The target was a PRC-barrel domain-containing protein from a Planctomycetia bacterium.

Target sequence: MTFVLRYTTGEDVQLYDVIKTGNGNIGVIEKLLAPGSIDAEAFFVFDAGGVLIQENWDGKPGYLVMEADDIPEWEDTSFIRRGTARDLLPRS

Starting nanobody, numbered sequentially along the chain: QVQLVESGGGSVQAGGSLRLSCAASGVTSSIDATGWFRQAPGKQREFVAAIKLRDGRTYYADSVKGRFTITRDNAKNTMYLQMDSLKPEDTAVYYCNALVRLPGGGRELYWGQGTQVTVSS

A model of the two together, with the target as the first chain:
Amino acid sequence: MTFVLRYTTGEDVQLYDVIKTGNGNIGVIEKLLAPGSIDAEAFFVFDAGGVLIQENWDGKPGYLVMEADDIPEWEDTSFIRRGTARDLLPRS
Amino acid sequence: QVQLVESGGGSVQAGGSLRLSCAASGVTSSIDATGWFRQAPGKQREFVAAIKLRDGRTYYADSVKGRFTITRDNAKNTMYLQMDSLKPEDTAVYYCNALVRLPGGGRELYWGQGTQVTVSS
Repeated sequence: MTFVLRYTTGEDVQLYDVIKTGNGNIGVIEKLLAPGSIDAEAFFVFDAGGVLIQENWDGKPGYLVMEADDIPEWEDTSFIRRGTARDLLPRS
Repeated sequence: QVQLVESGGGSVQAGGSLRLSCAASGVTSSIDATGWFRQAPGKQREFVAAIKLRDGRTYYADSVKGRFTITRDNAKNTMYLQMDSLKPEDTAVYYCNALVRLPGGGRELYWGQGTQVTVSS
């Protein structure tokens, strides 16, 4: 079964996408947590899958884990643009 | 600073039981979820069991279902893994992990240092 996650505006969620999170912060998709994968298990999203988002907290990184099926969280998320690994802040 | 400390590892005969503990310290907000992974020599780390704290839902790898039970003492930020009917295949270093909510709303994944479980036939 192919895992495809989409923003409410219809774009496929991709690694390094630049987004506005429900917290009102700029975030970057740091990791795709494919359903049933080791990463999904480590981040406790299991069969749902999800994403790890690095937020920019005034120049410092903060992290969110969003489950793929958490509809209210995705409704509060806005796609801004495609990005690259250069959009990530260094880890603290 | 958040730390996870495992205890309860040791050696037992096949068919025996062990109870692992994972104590979390330095948590200033809350823990979203906590669980256990294990790693045998020469193998990749694999999922064993987890509990999500908001709804209490538990998850188990197929290889341990019916033999292992994960529980949590909410008052002490301590998680337990009861391991019954142990098999030599359960021999591994067992690691607890936790997804911890930090001040300001961010999440961070923490791992313990590991505790050895050895099951002799």

All structures and binding effects described here were computed, not measured.

The first round tried L109H in CDR3, where the leucine lay against the target's Ala42 and Phe43. Following this mutation, the complex showed greatly impaired predicted binding. The model found no reliable placement for the nanobody, so no contacts explained the loss.

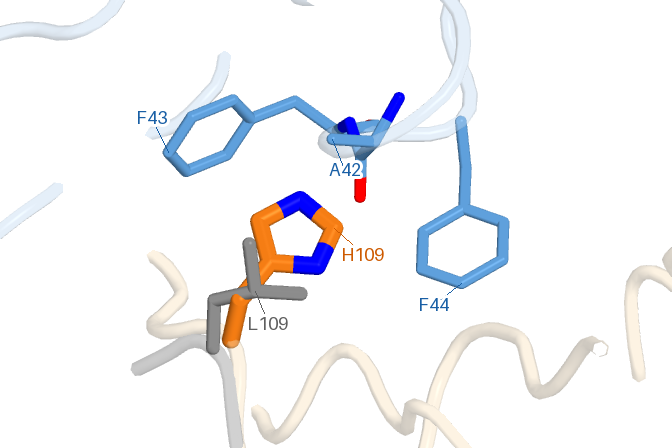
L109H overlaid on the earlier pose near Ala42, Phe43 and Phe44, with the old side chain gray, the new one orange and target residues blue. Here and below, any dashes link polar atoms that lie close in one sampled model; only those that persist from model to model count as bonds in the text.

Round two paired D32K in CDR1 with G105V in CDR3. Asp32 had no lasting partner, and Gly105 only grazed the target's Tyr63 and Leu64. The pair made a much worse predicted binder. Its position was uncertain, and neither mutation could be singled out.

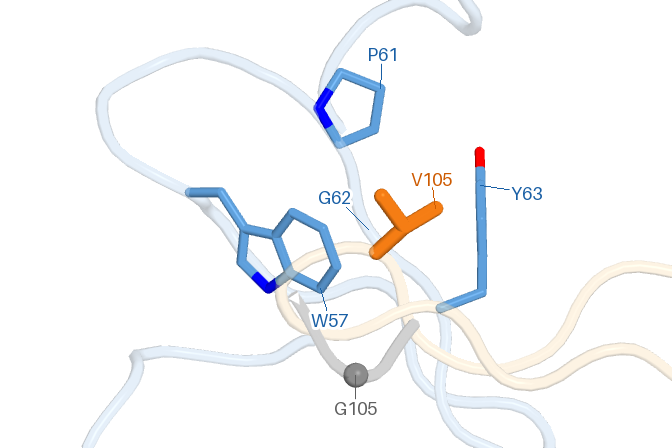
G105V overlaid on the earlier pose near the target's Trp57, Pro61, Gly62 and Tyr63.

Round three combined R57K, R107S and L109H. Arg57 in CDR2 made no steady contact, Arg107 hydrogen-bonded backbone to backbone with the target's Tyr63, and Leu109 met the target's Ala42 and Phe43. This variant was predicted to bind far more loosely, again with no dependable structure to interpret.

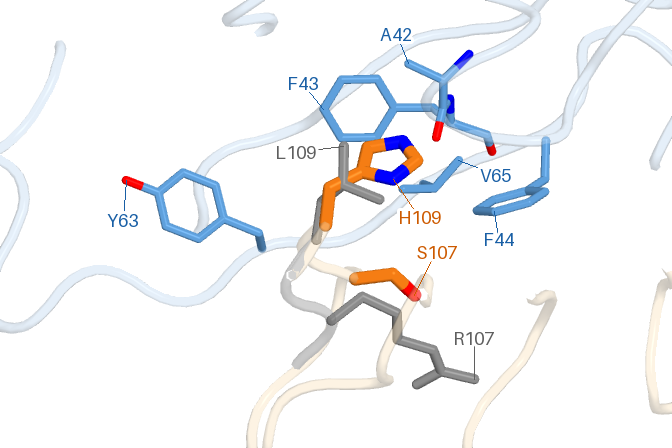
L109H and R107S overlaid on the earlier pose near the target's Ala42, Phe43, Phe44, Tyr63 and Val65.

Next came E108Q, at a CDR3 glutamate that formed a salt bridge with the target's Arg91. In terms of predicted binding, it was a step backward from the working design. The pose became uncertain. A neutral amide cannot form that salt bridge, which may have helped hold the starting arrangement.

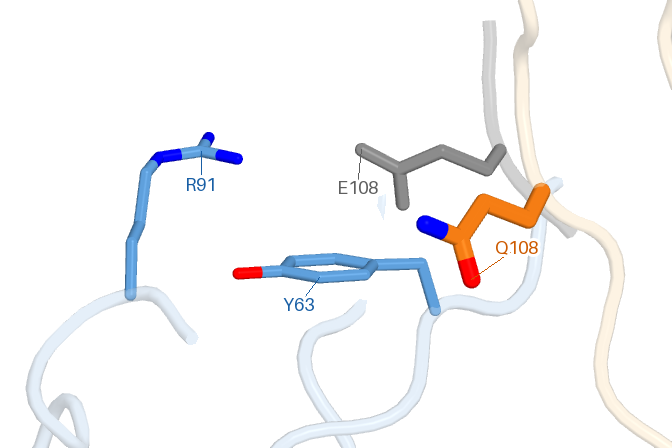
E108Q with the target's Tyr63 and Arg91.

Round five tried A33T in CDR1, where the alanine rested on the target's Phe44. Introducing it left predicted binding about the same. Threonine kept the contact, but the nanobody shifted. Its framework residues Phe37 and Phe47 reached Phe44, while its Lys52 left that ring, Phe37 left the target's Glu41, and its Asn97 lost a hydrogen bond to the target's Ala42 backbone. The binder's Asp32 also came close to the like-charged target Glu67. Gains and losses apparently cancelled, and the mutation was set aside.

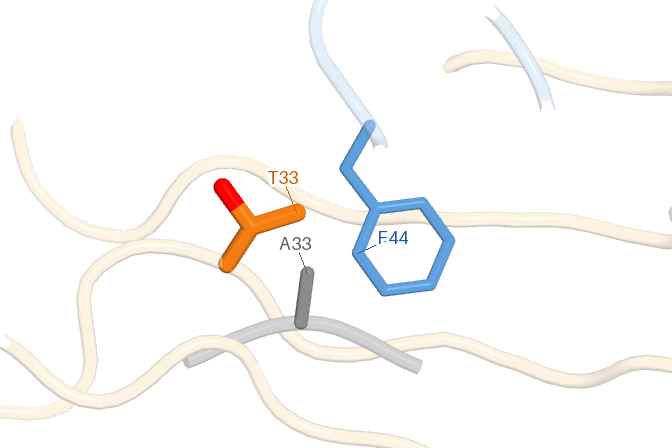
A33T with the target's Phe44.

Round six made G105Y, at the glycine skimming the target's Tyr63 and Leu64. The model indicated impaired binding. Tyrosine brushed those residues and the target's Asn23, Glu55 and Trp57 without settling against any, although the binder's Leu109 gained contact with the target's Phe44. The large ring probably found no snug site to repay the loss of glycine's flexibility.

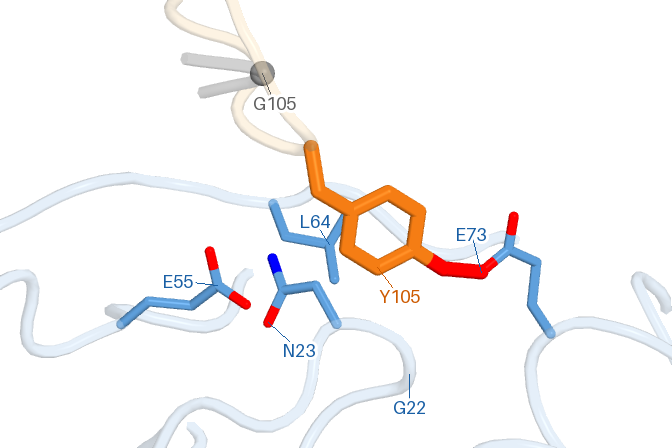
G105Y with the target's Gly22, Asn23, Glu55, Leu64 and Glu73.

Round seven brought T34W and G35F, at CDR1 residues that lay just within reach of the target's Phe44. Afterward, the complex showed severely impaired predicted binding and no trustworthy pose. Two large rings may have crowded either the interface or the nanobody's own core.

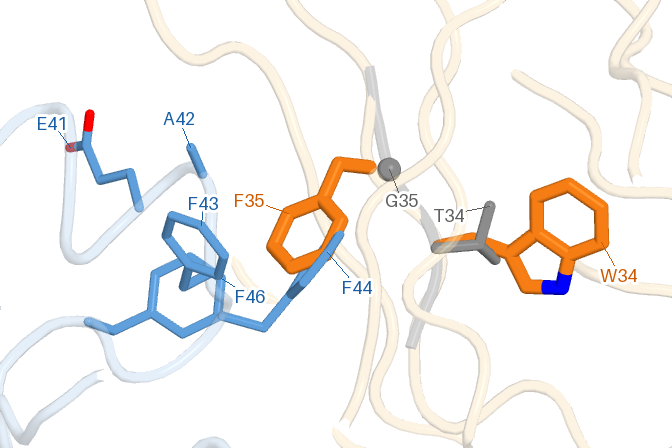
G35F and T34W overlaid on the earlier pose near the target's Glu41, Ala42, Phe43, Phe44 and Phe46.

R107Y and L109I followed, altering the residue backbone-bonded to the target's Tyr63 and the one against its Ala42 and Phe43. The result was a far worse predicted binder. Although isoleucine keeps leucine's hydrophobicity, the model could not place this variant reliably, and the cause stayed open.

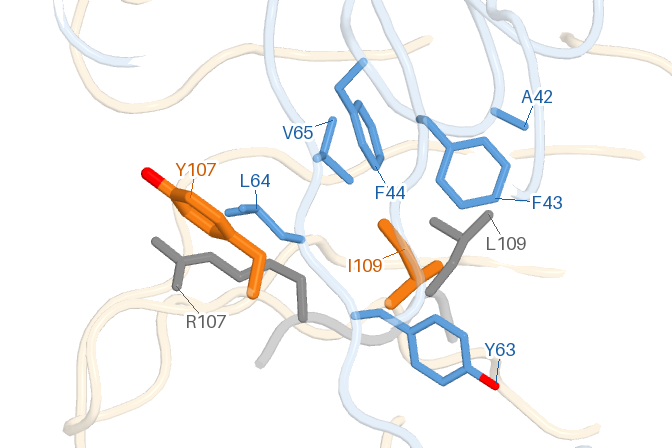
L109I and R107Y with the target's Ala42 to Phe44 and Tyr63 to Val65.

Round nine combined T34I, A98V and L109P. Thr34 and CDR3's Ala98 were at the fringe of the target's Phe44, and Leu109 sat on its Ala42 and Phe43. This nanobody was expected to bind much more weakly, and its placement was unresolved. Proline could have distorted the end of CDR3, but its effect was not isolated.

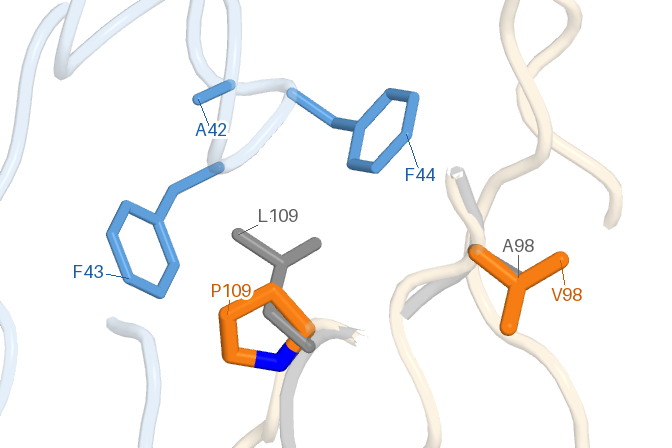
L109P and A98V overlaid on the earlier pose near the target's Ala42, Phe43 and Phe44.

Round ten tried A50V, A98F and G104W. Ala50 in CDR2 contacted the target's Phe44 and Phe46, while Ala98 and Gly104 only skirted its Phe44 and Trp57, respectively. For predicted binding, this was a large step backward. No clear pose emerged. Every mutation added bulk, so crowding was a plausible cause.

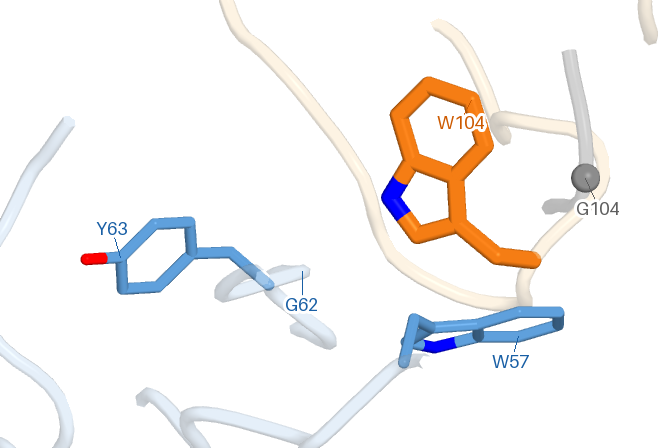
G104W with the target's Trp57, Gly62 and Tyr63.

Round eleven joined R107S, E108Q and L109H, at the residues holding the target's Tyr63 backbone, Arg91, and Ala42 and Phe43, respectively. Introducing them greatly raised predicted binding, and the variant became the working design.

The nanobody had moved. Ser107 now paired its backbone with the target's Val65, and Gln108 lay lightly by the target's Trp57 and Tyr63, with no bridge to Arg91. His109 hydrogen-bonded to the target's Phe43 backbone and nestled against Phe43 and Phe44, a dual role open to a polar ring but not to leucine. The binder's Phe37 and Phe47 reached Phe44, and its Arg57 formed a salt bridge with the target's Asp47. In exchange, Phe37 left the target's Glu41, and the binder's Lys52 lost both its packing and its hydrogen bond with Phe44.

E108Q and L109H had each lowered predicted binding alone, as had R107S with L109H and R57K. The mutations therefore seemed to work cooperatively, by supporting a different pairing of CDR3 with the target's strand.

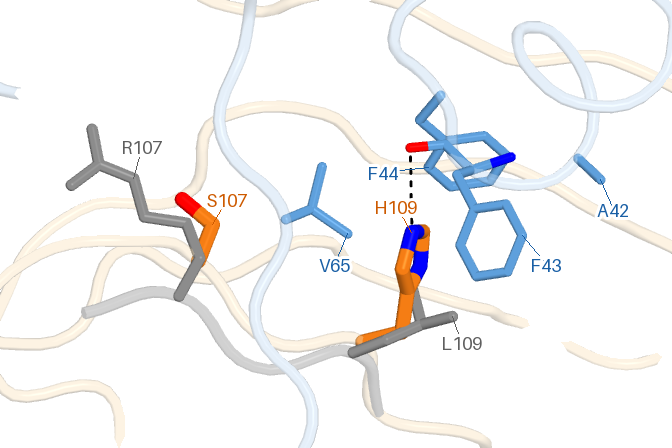
L109H and R107S near the target's Ala42, Phe43, Phe44 and Val65, with the old binder overlaid on the new pose.

Round twelve tried D32K with A33T. Asp32 still lacked a regular partner, and Ala33 lay on the target's Phe44. The model indicated improved binding, and both were carried forward. Lys32 formed salt bridges with the target's Glu67 and Asp70, while Thr33 stayed on Phe44. The binder's Gln108 gained a hydrogen bond to the target's Tyr63 backbone, and its Lys52 slipped off the target's Phe46. Positive charge suited this acidic patch, though neither mutation was tested alone on this design.

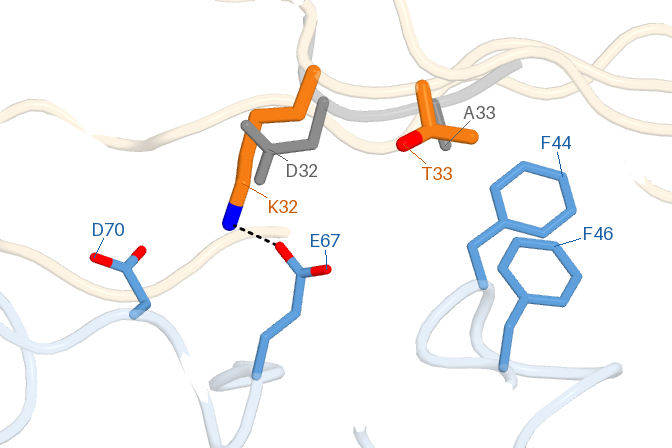
A33T and D32K with the target's Phe44, Phe46, Glu67 and Asp70.

Next were L99A and Q108K in CDR3. Leu99 covered the target's Phe44 and Val65, and Gln108 bonded to its Tyr63 backbone and leaned on its Leu64. Following these mutations, the complex showed sharply impaired predicted binding, and both were dropped. Ala99 scarcely reached Phe44, and Lys108 only brushed the target's Trp57 and Tyr63. The binder's Lys52 regained the target's Phe46, but that evidently could not offset the lost hydrophobic cover and hydrogen bond.

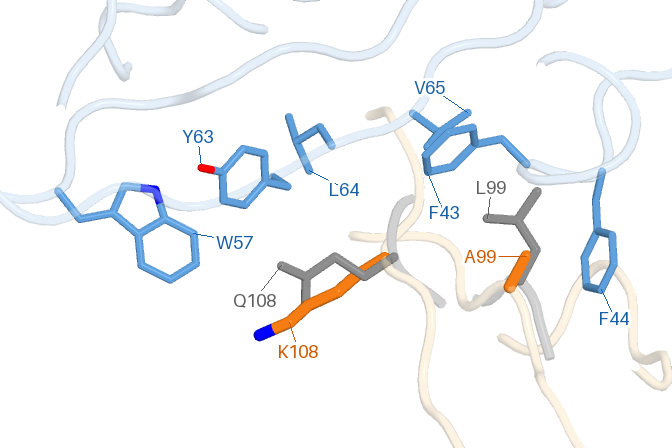
Q108K and L99A with the target's Phe43, Phe44, Trp57 and Tyr63 to Val65.

Round fourteen made G105V, at a glycine now glancing off the target's Leu64 and Glu73. This gave a better predicted binder and the new working design. Valine fitted against the target's Gly22, Asn23 and Leu64. The binder's Gly104 switched its backbone hydrogen bond from Asn23 to Glu73, while its Gly106 and Gln108 lost their bonds to Glu73 and the target's Tyr63. The compact hydrophobic side chain probably gained enough packing to cover those losses. It had fared badly alongside D32K in round two, so the benefit may have depended on the shifted pose.

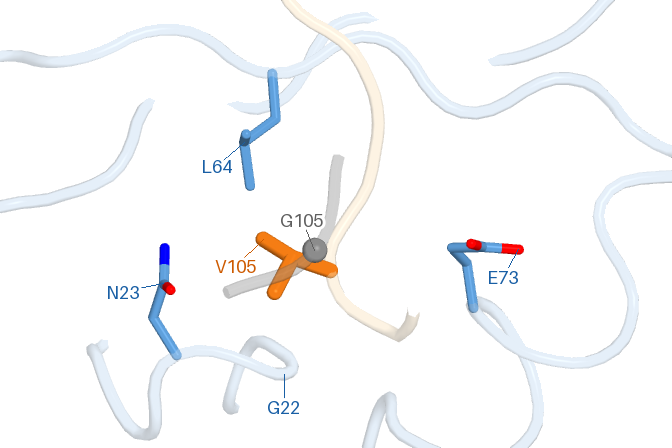
G105V with the target's Gly22, Asn23, Leu64 and Glu73.

Round fifteen tried R57S and Y59W in CDR2, where Arg57 bridged to the target's Asp47 and Tyr59 rested on its Phe46. The variant was predicted to bind much like the working design and was not kept. Ser57 had no stable partner, while Trp59 stayed on Phe46. Either the salt bridge mattered little or the larger ring compensated for it.

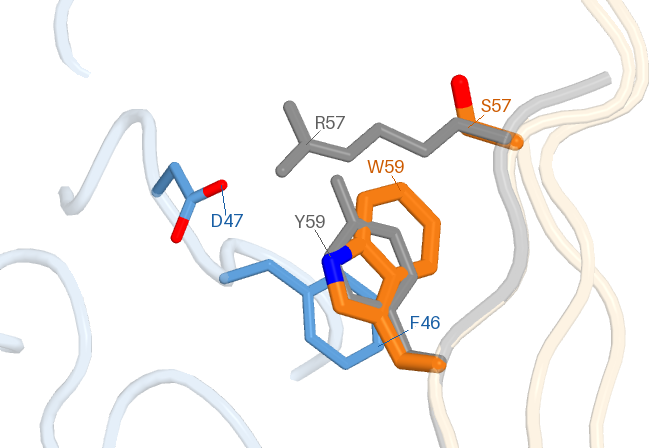
Y59W and R57S with the target's Phe46 and Asp47.

L102N and G106R came next, in CDR3. Leu102 made slight contact with the target's Leu64 and Glu73, and Gly106 with its Val65, Met66 and Glu73. In terms of predicted binding, the pair fell far behind the working design. Without a reliable pose the reason was unclear, though replacing a glycine and a hydrophobic residue could have changed the loop's shape.

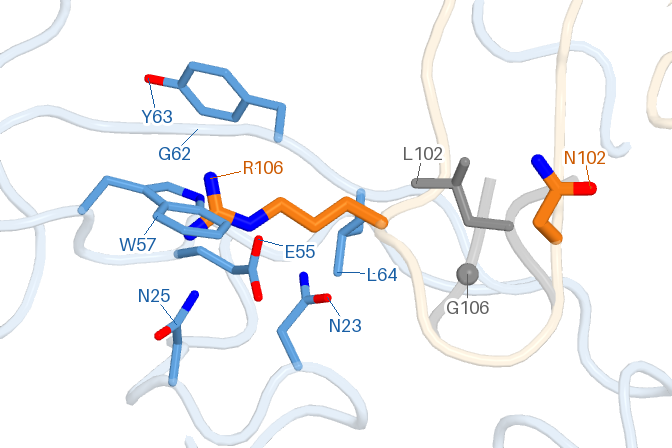
G106R and L102N overlaid on the earlier pose near the target's Asn23, Glu55, Trp57, Tyr63 and Leu64.

The best design was that of round fourteen, carrying D32K, A33T, G105V, R107S, E108Q and L109H. It had a confidently modelled interface and was predicted to bind far better than the start.

Final sequence: QVQLVESGGGSVQAGGSLRLSCAASGVTSSIKTTGWFRQAPGKQREFVAAIKLRDGRTYYADSVKGRFTITRDNAKNTMYLQMDSLKPEDTAVYYCNALVRLPGVGSQHYWGQGTQVTVSS

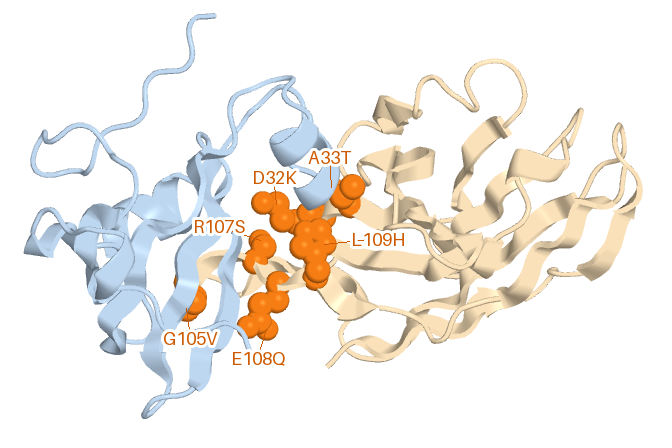
The whole final complex, with the target pale blue, the binder pale orange and side chains that differ from the start as orange spheres.

Overall, the predictions favored a binder that enclosed the target's Phe44 and Phe46. That surface was built from aromatics at binder positions 37, 47 and 59, small residues at 33 and 50, and Asn97 and Leu99. Along CDR3, they favored Ser107, Gln108 and His109 as a set, pairing with the target's Val65 backbone, leaning on its Leu64 and bonding to its Phe43 backbone. In that pose, a compact hydrophobic residue suited position 105. Positive side chains matched the acidic rim, with the binder's Lys32 facing Glu67 and Asp70, Lys52 facing Glu67, Arg101 facing Glu73, and the possibly dispensable Arg57 facing Asp47.

The predictions disfavored tyrosine at 105 in the starting pose, and taking only part of the 107–109 set. They also went against combinations that put large rings at 34, 35, 98 or 104, shrank Leu99 while charging 108, or replaced Leu102 and Gly106, although the individual mutations in those groups were never separated.